Fitting a nanobody to a helical site on a Sigma-70 family factor

The chemical problem at this site is how to cover oily helix surfaces without stranding the charged and polar groups among them. Leucine, isoleucine, methionine and aromatic rings lie beside aspartate, lysine and asparagine, which need either water or a suitable partner. The target is a Sigma-70 family RNA polymerase sigma factor from Anaerosolibacter carboniphilus, and the binder is a 121-residue nanobody.

Target sequence: MKNIPLTHENQDYLFYIMDSSSKMQQSTNQSQIKKLKKILQKAIEMELTEKQKQILLMYYYENKNQRQIAEELSMNQSNVSRNLRQAERKLKKINEYITDYAL

Starting nanobody: QVQLQESGGGLVQAGGSLRLSCTYSGQPLLILAFGWFRQAPGKERETVATIPAPNDRTQYADAVKGRFTISRDNAKDTVYLEMNSLKPEDTAVYYCASLYLASLSDLRYNWGQGTQVTVSS

All structures are models, and every effect on binding is predicted by scoring them rather than measured. Numbering runs sequentially along each chain, with no antibody scheme. Each trial starts from the baseline, meaning the best design so far, and is compared with it.

Trial 1, L29Y in CDR1, sharply decreases predicted affinity. The leucine rests against target L56, Y60 and L91, while the tyrosine variant cannot be placed reliably. A larger ring with a polar tip may not fit among these side chains.

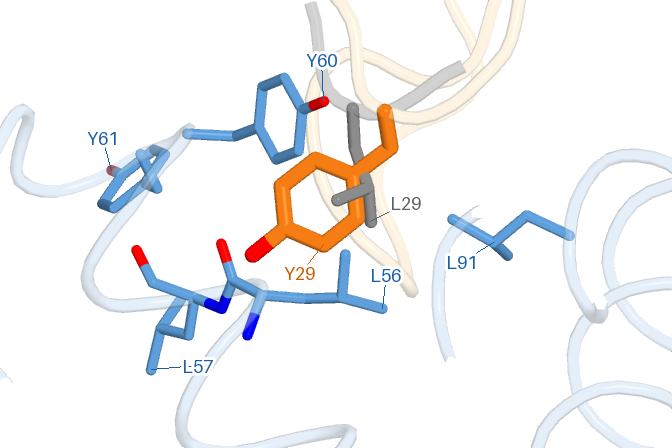
L29Y near target L56, Y60 and L91, with the old side chain gray, the new one orange and target residues blue. Only one of the repeated predictions is pictured each time, with dashes for its possible hydrogen bonds; the description keeps to bonds found in a majority of the models.

Trial 2, L32Q in CDR1, is far inferior by the score. The leucine touches target L36, and with glutamine no dependable binding arrangement emerges. Putting an amide against an oily surface probably costs hydration without offering hydrogen bonds in return.

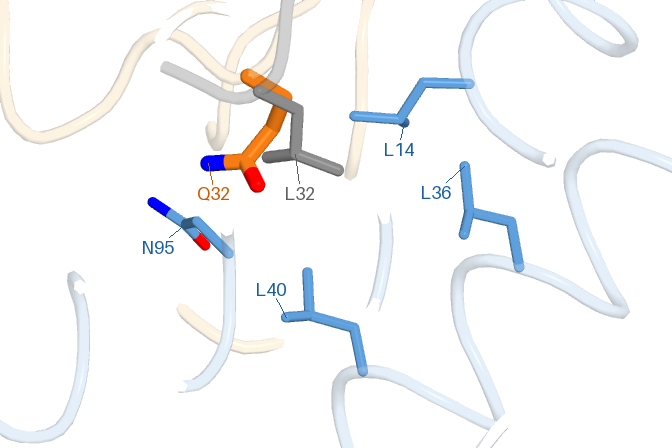
L32Q near target L14, L36, L40 and N95.

In trial 3, S103L in CDR3 decreases predicted affinity. Serine lies against target Y61. Leucine might seem a natural partner for that ring, but the variant's placement is uncertain, so crowding is only a possible explanation.

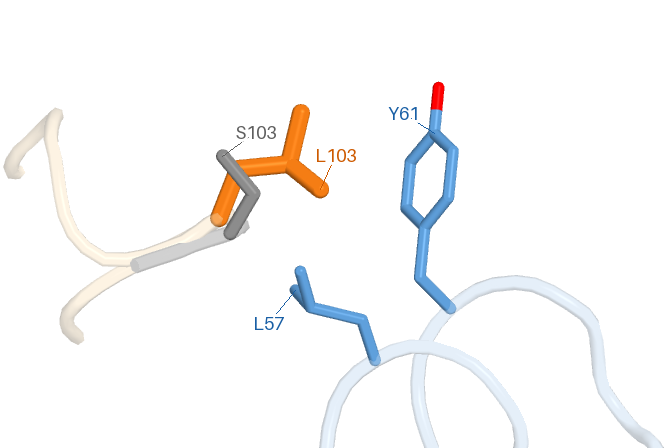
S103L beside target L57 and Y61.

Trial 4 pairs L32S in CDR1 with T50F in CDR2 and is far inferior by the score. The original leucine meets target L36 and the threonine meets target F15 and M18; the new contacts are unresolved. Another polar replacement at binder position 32 is suspect, though this trial cannot divide the blame.

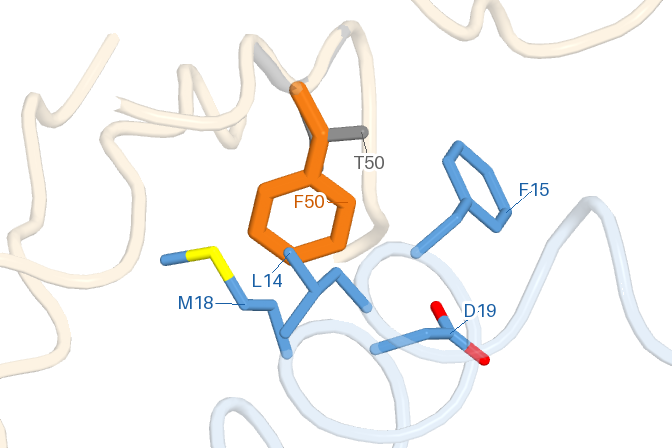
T50F near target L14, F15 and M18, with the variant laid onto the earlier design's pose.

Trial 5 makes T50F alone, and predicted affinity decreases. The ring retains target F15 and M18 and reaches target L14, which binder P52 stops touching. It may simply displace a neighbor. The loss is smaller than in trial 4, suggesting that L32S adds harm of its own.

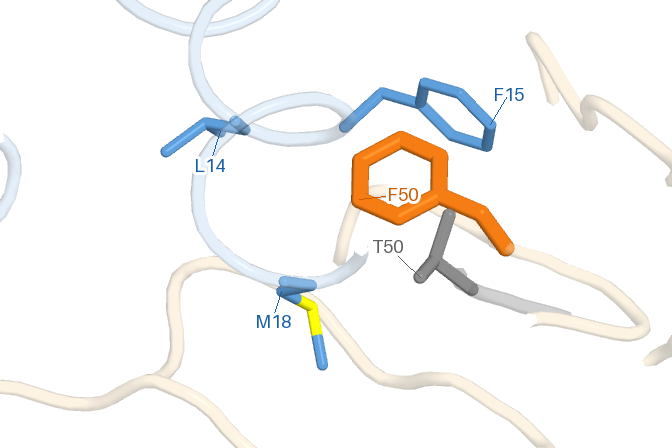
T50F against target L14, F15 and M18.

Trial 6, P52V in CDR2, is inferior by the score. Proline contacts target L14 and T99, whereas the valine variant gives no trustworthy complex. Both side chains are small and nonpolar, so proline's restraint on the loop may be what matters.

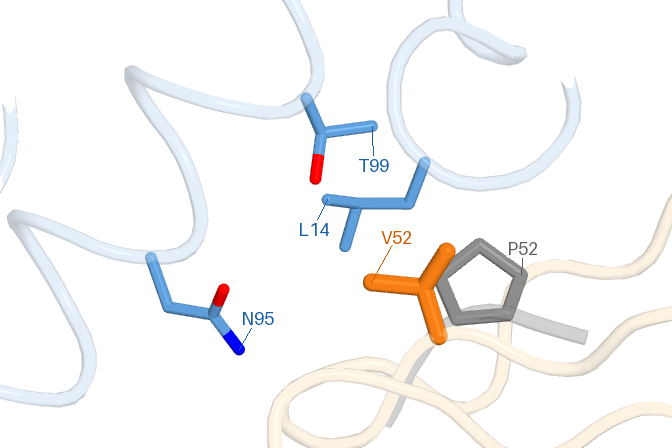
P52V near target L14, N95 and T99.

Trial 7 combines L99A and L104M in CDR3, and predicted affinity decreases greatly. Binder L99 only grazes target I17, M18, I33 and L36, while binder L104 nestles against target I44, K53 and L57. The variant has no reliable placement. Lost bulk at 99, added flexibility at 104, or both could be responsible.

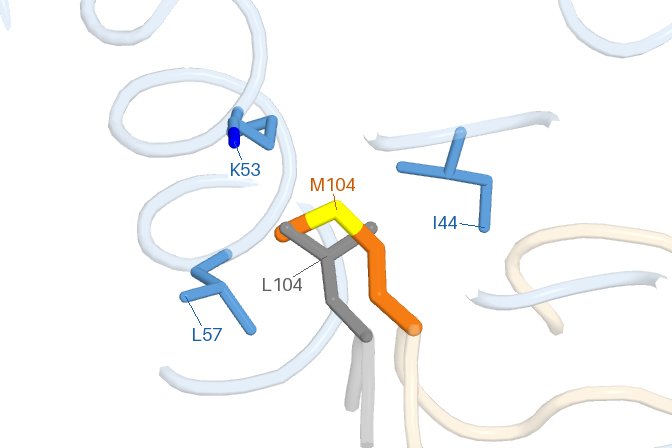
L104M near target I44, K53 and L57.

Trial 8, A33W in CDR1, leaves predicted affinity about the same. Alanine scarcely reaches target L14 and M18. Tryptophan makes fuller contact with L14, and framework R45 and T47 gain contacts with target S22 and D19, but binder P52 loses L14. These changes may cancel, and alanine stays.

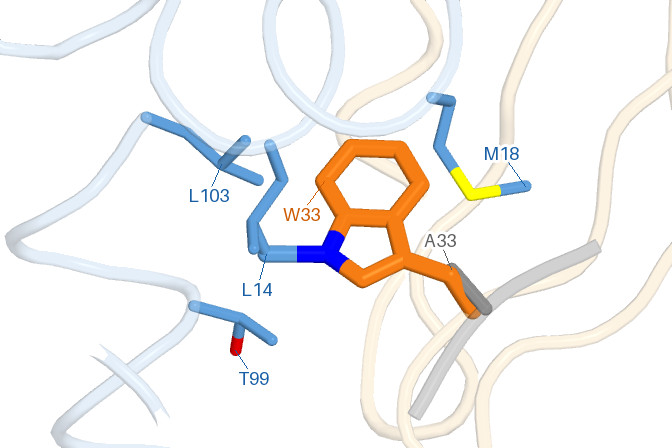
A33W near target L14, M18, T99 and L103.

Trial 9, P54S in CDR2, is roughly level by the score. Proline lies against target N95, E96 and T99; serine keeps the first two and hydrogen-bonds to the third. Binder N55 and Q59 also gain hydrogen bonds, but such bonds may only repay the cost of displacing water. The swap is not kept.

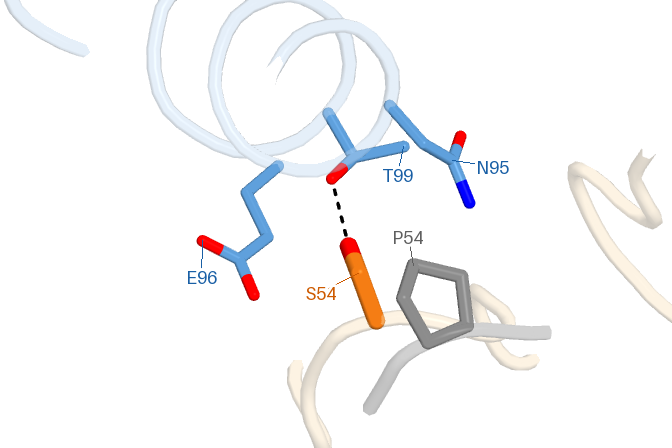
P54S beside target N95, E96 and T99.

In trial 10, S105D in CDR3 increases predicted affinity. Both residues hydrogen-bond through their backbone to target K37, and binder L107 now also reaches target I33. A negative charge near the lysine plausibly helps, although no salt bridge appears in the model. S105D enters the baseline.

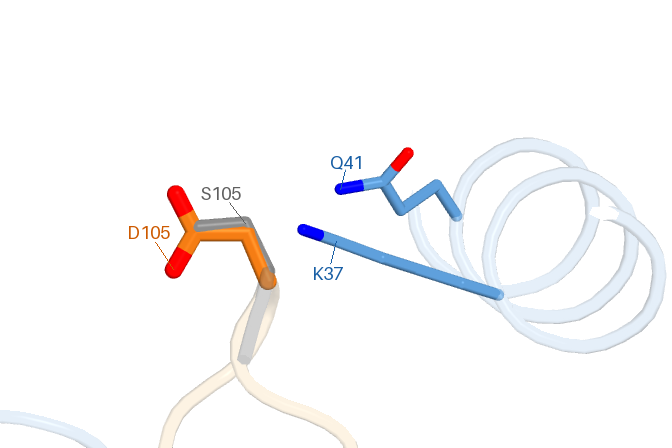
S105D near target K37 and Q41.

Trial 11, L99V with L107I in CDR3, is far inferior by the score. Binder L107 sits against target I33, L36, K37 and L40, and binder L99 brushes the neighboring oily surface. The variant cannot be positioned with confidence. Both swaps move branching next to the backbone, which may distort the loop or its fit, but neither is isolated.

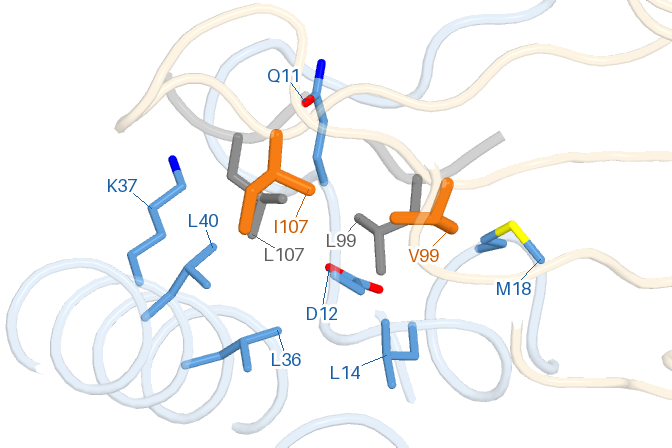
L107I and L99V with target L14, M18, L36, K37 and L40.

Trial 12 makes L107K, and predicted affinity decreases steeply. No convincing arrangement replaces the leucine's contacts with target I33, L36, K37 and L40. Lysine would bring a positive charge into a largely nonpolar patch beside another lysine, a likely double penalty.

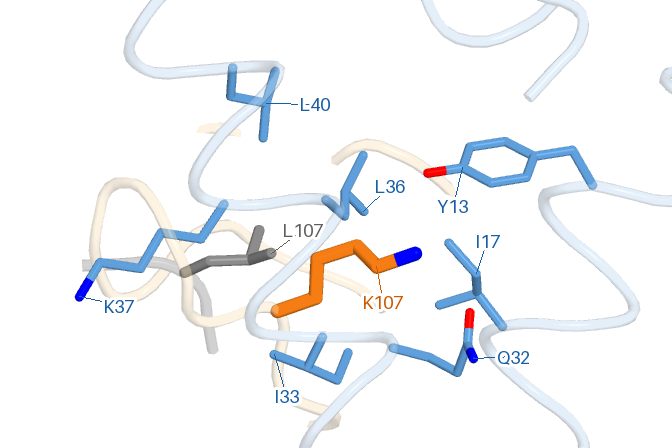
L107K near target I33, L36, K37 and L40, with the variant laid onto the earlier design's pose.

Trial 13, L29I in CDR1, is superior by the score. In this baseline the leucine contacts just target Y60, as does isoleucine, while binder N55 gains a hydrogen bond to target D100. The local contacts do not explain the gain, though together with trial 1 it suggests a preference for a compact aliphatic shape. L29I is carried forward with S105D.

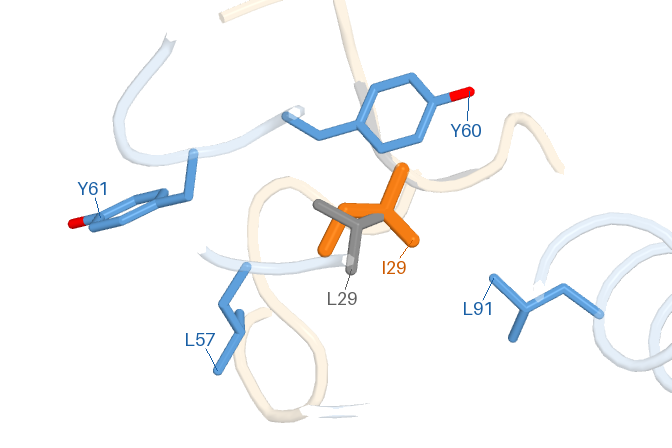
L29I near target L57, Y60, Y61 and L91.

With L99S in trial 14, predicted affinity decreases. Leucine lightly brushes target L14, I17, M18 and L36, and serine only the first two. The nanobody shifts, separating framework F37 from target S22 and framework T47 from target D19. This leucine may therefore support the overall seating despite its slight direct contact.

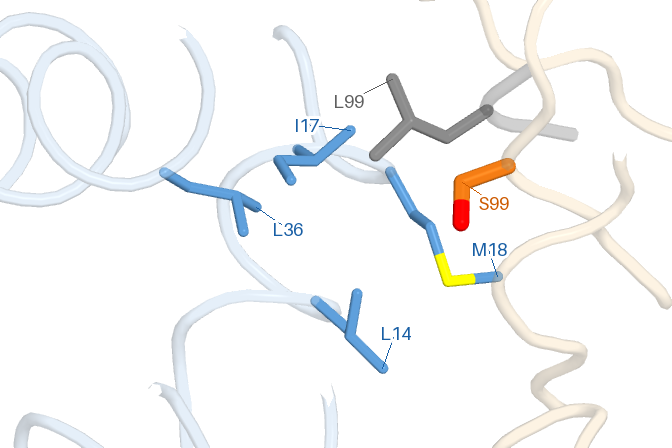
L99S near target L14, I17, M18 and L36.

Trial 15 repeats P54S on the updated baseline, and predicted affinity is essentially unchanged. Serine again exchanges packing against target T99 for a hydrogen bond while retaining target N95 and E96. The trade appears even, and proline stays.

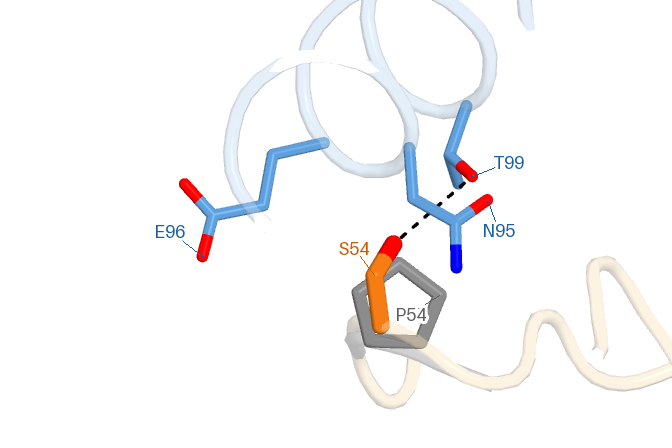
P54S with target N95, E96 and T99.

Trial 16 combines T50M and P54A in CDR2 and is superior by the score. Methionine adds target L14 to threonine's contacts with target F15 and M18, while alanine keeps proline's partners. Target L14 loses binder P52 but gains binder L32, and target D12 gains a salt bridge from binder R57 and a hydrogen bond from binder Q59. Phenylalanine reaches the same residues in trial 5, so methionine's flexibility may give a better fit, but the credit cannot be separated from P54A. Both join the baseline.

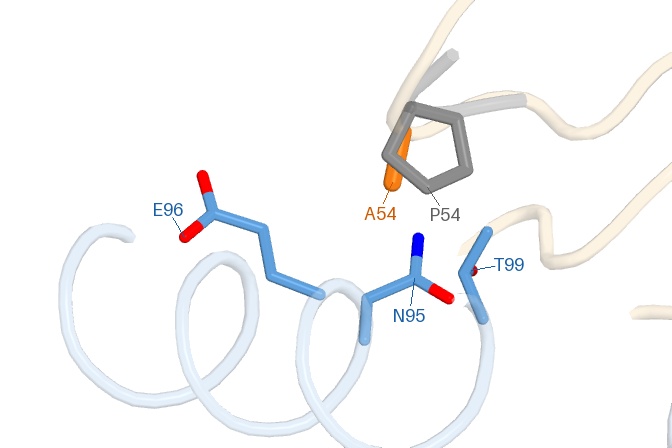
P54A beside target N95, E96 and T99.

Trial 17 brings P28R in CDR1 together with Q59T in CDR2, and predicted affinity decreases sharply. Where proline only skims target Y60, arginine lies against target Y59 and Y60 and hydrogen-bonds to the target backbone. Threonine gives up glutamine's contacts with target D12 and F15 and meets target L103 instead. The nanobody moves, so binder I29 loses target Y60, and binder L30 and I31 lose target N95. The new contacts apparently fail to compensate, and either swap could drive the shift.

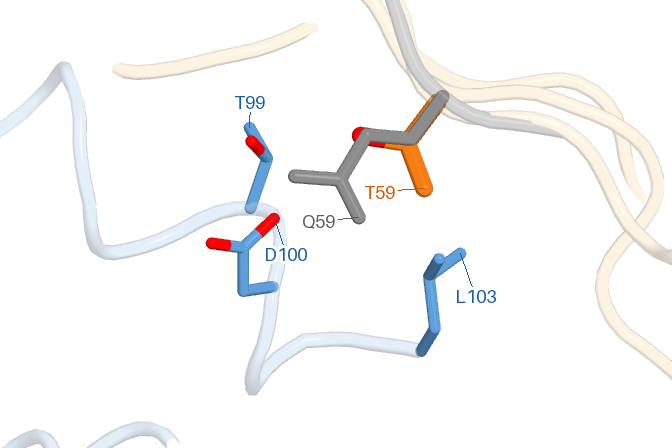
Q59T near target T99, D100 and L103, with the old binder laid onto the new pose.

Trial 18, P28E in CDR1 with R57V in CDR2, is far inferior by the score. Neither new side chain finds a lasting partner. Target D12 loses both the arginine's salt bridge and the hydrogen bond from binder Q59, and binder Y109 loses its bond to the backbone of target M18. Abandoning D12 is a plausible cause, but both trials that remove binder P28 fare badly, so loop shape may also matter.

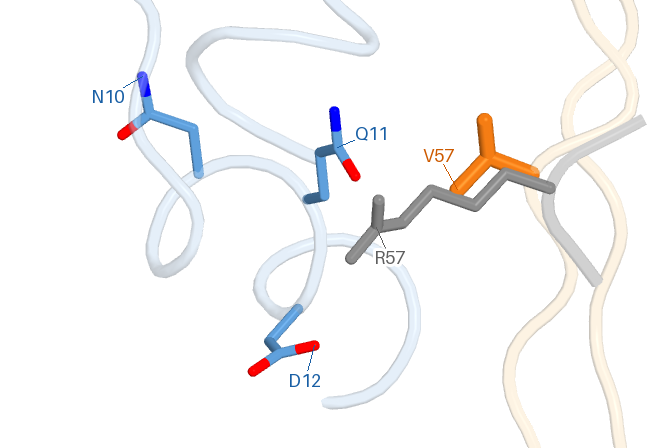
R57V near target N10, Q11 and D12.

The best design overall is the one from trial 16, carrying L29I, T50M, P54A and S105D. It is far superior to the start by the score, and its interface is modelled with confidence.

Final nanobody: QVQLQESGGGLVQAGGSLRLSCTYSGQPILILAFGWFRQAPGKERETVAMIPAANDRTQYADAVKGRFTISRDNAKDTVYLEMNSLKPEDTAVYYCASLYLASLDDLRYNWGQGTQVTVSS

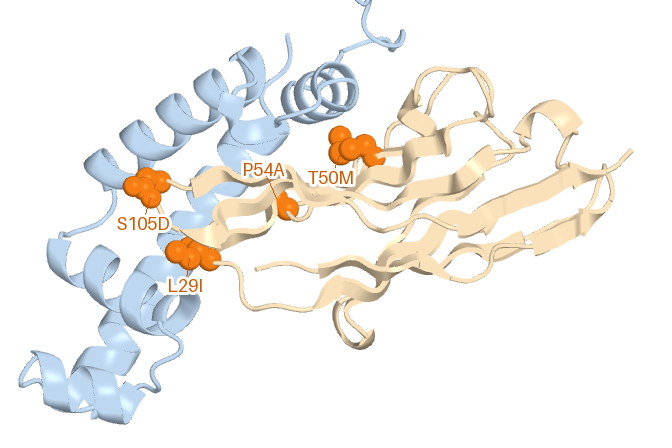
The whole final complex, with the target pale blue, the binder pale orange and side chains that differ from the start as orange spheres.

For this target, the predictions favor well-fitted aliphatic side chains on the oily helix surfaces. In CDR1, that means isoleucine at 29 against target Y60 and leucine at 32 against target L14. In CDR2, methionine at 50 covers target L14, F15 and M18, and is favored in company with alanine at 54. In CDR3, leucines at 99, 104 and 107 span the target from M18 through L36 and L40 to I44 and L57, though 104 is tested only in a pair. Binder F37, T47 and Y109 also line the interface around target M18, D19 and S22, but are never varied.

Among polar residues, the predictions favor aspartate at 105 near target K37 and keeping arginine at 57 and glutamine at 59 paired with target D12. They argue against the aromatic rings tried at 29 and 50, polar replacements at 32, 99 and 107, leucine at 103 and valine in place of proline at 52. Extra contacts alone are a poor guide to predicted affinity, so judge each swap by what happens to the rest of the interface as well.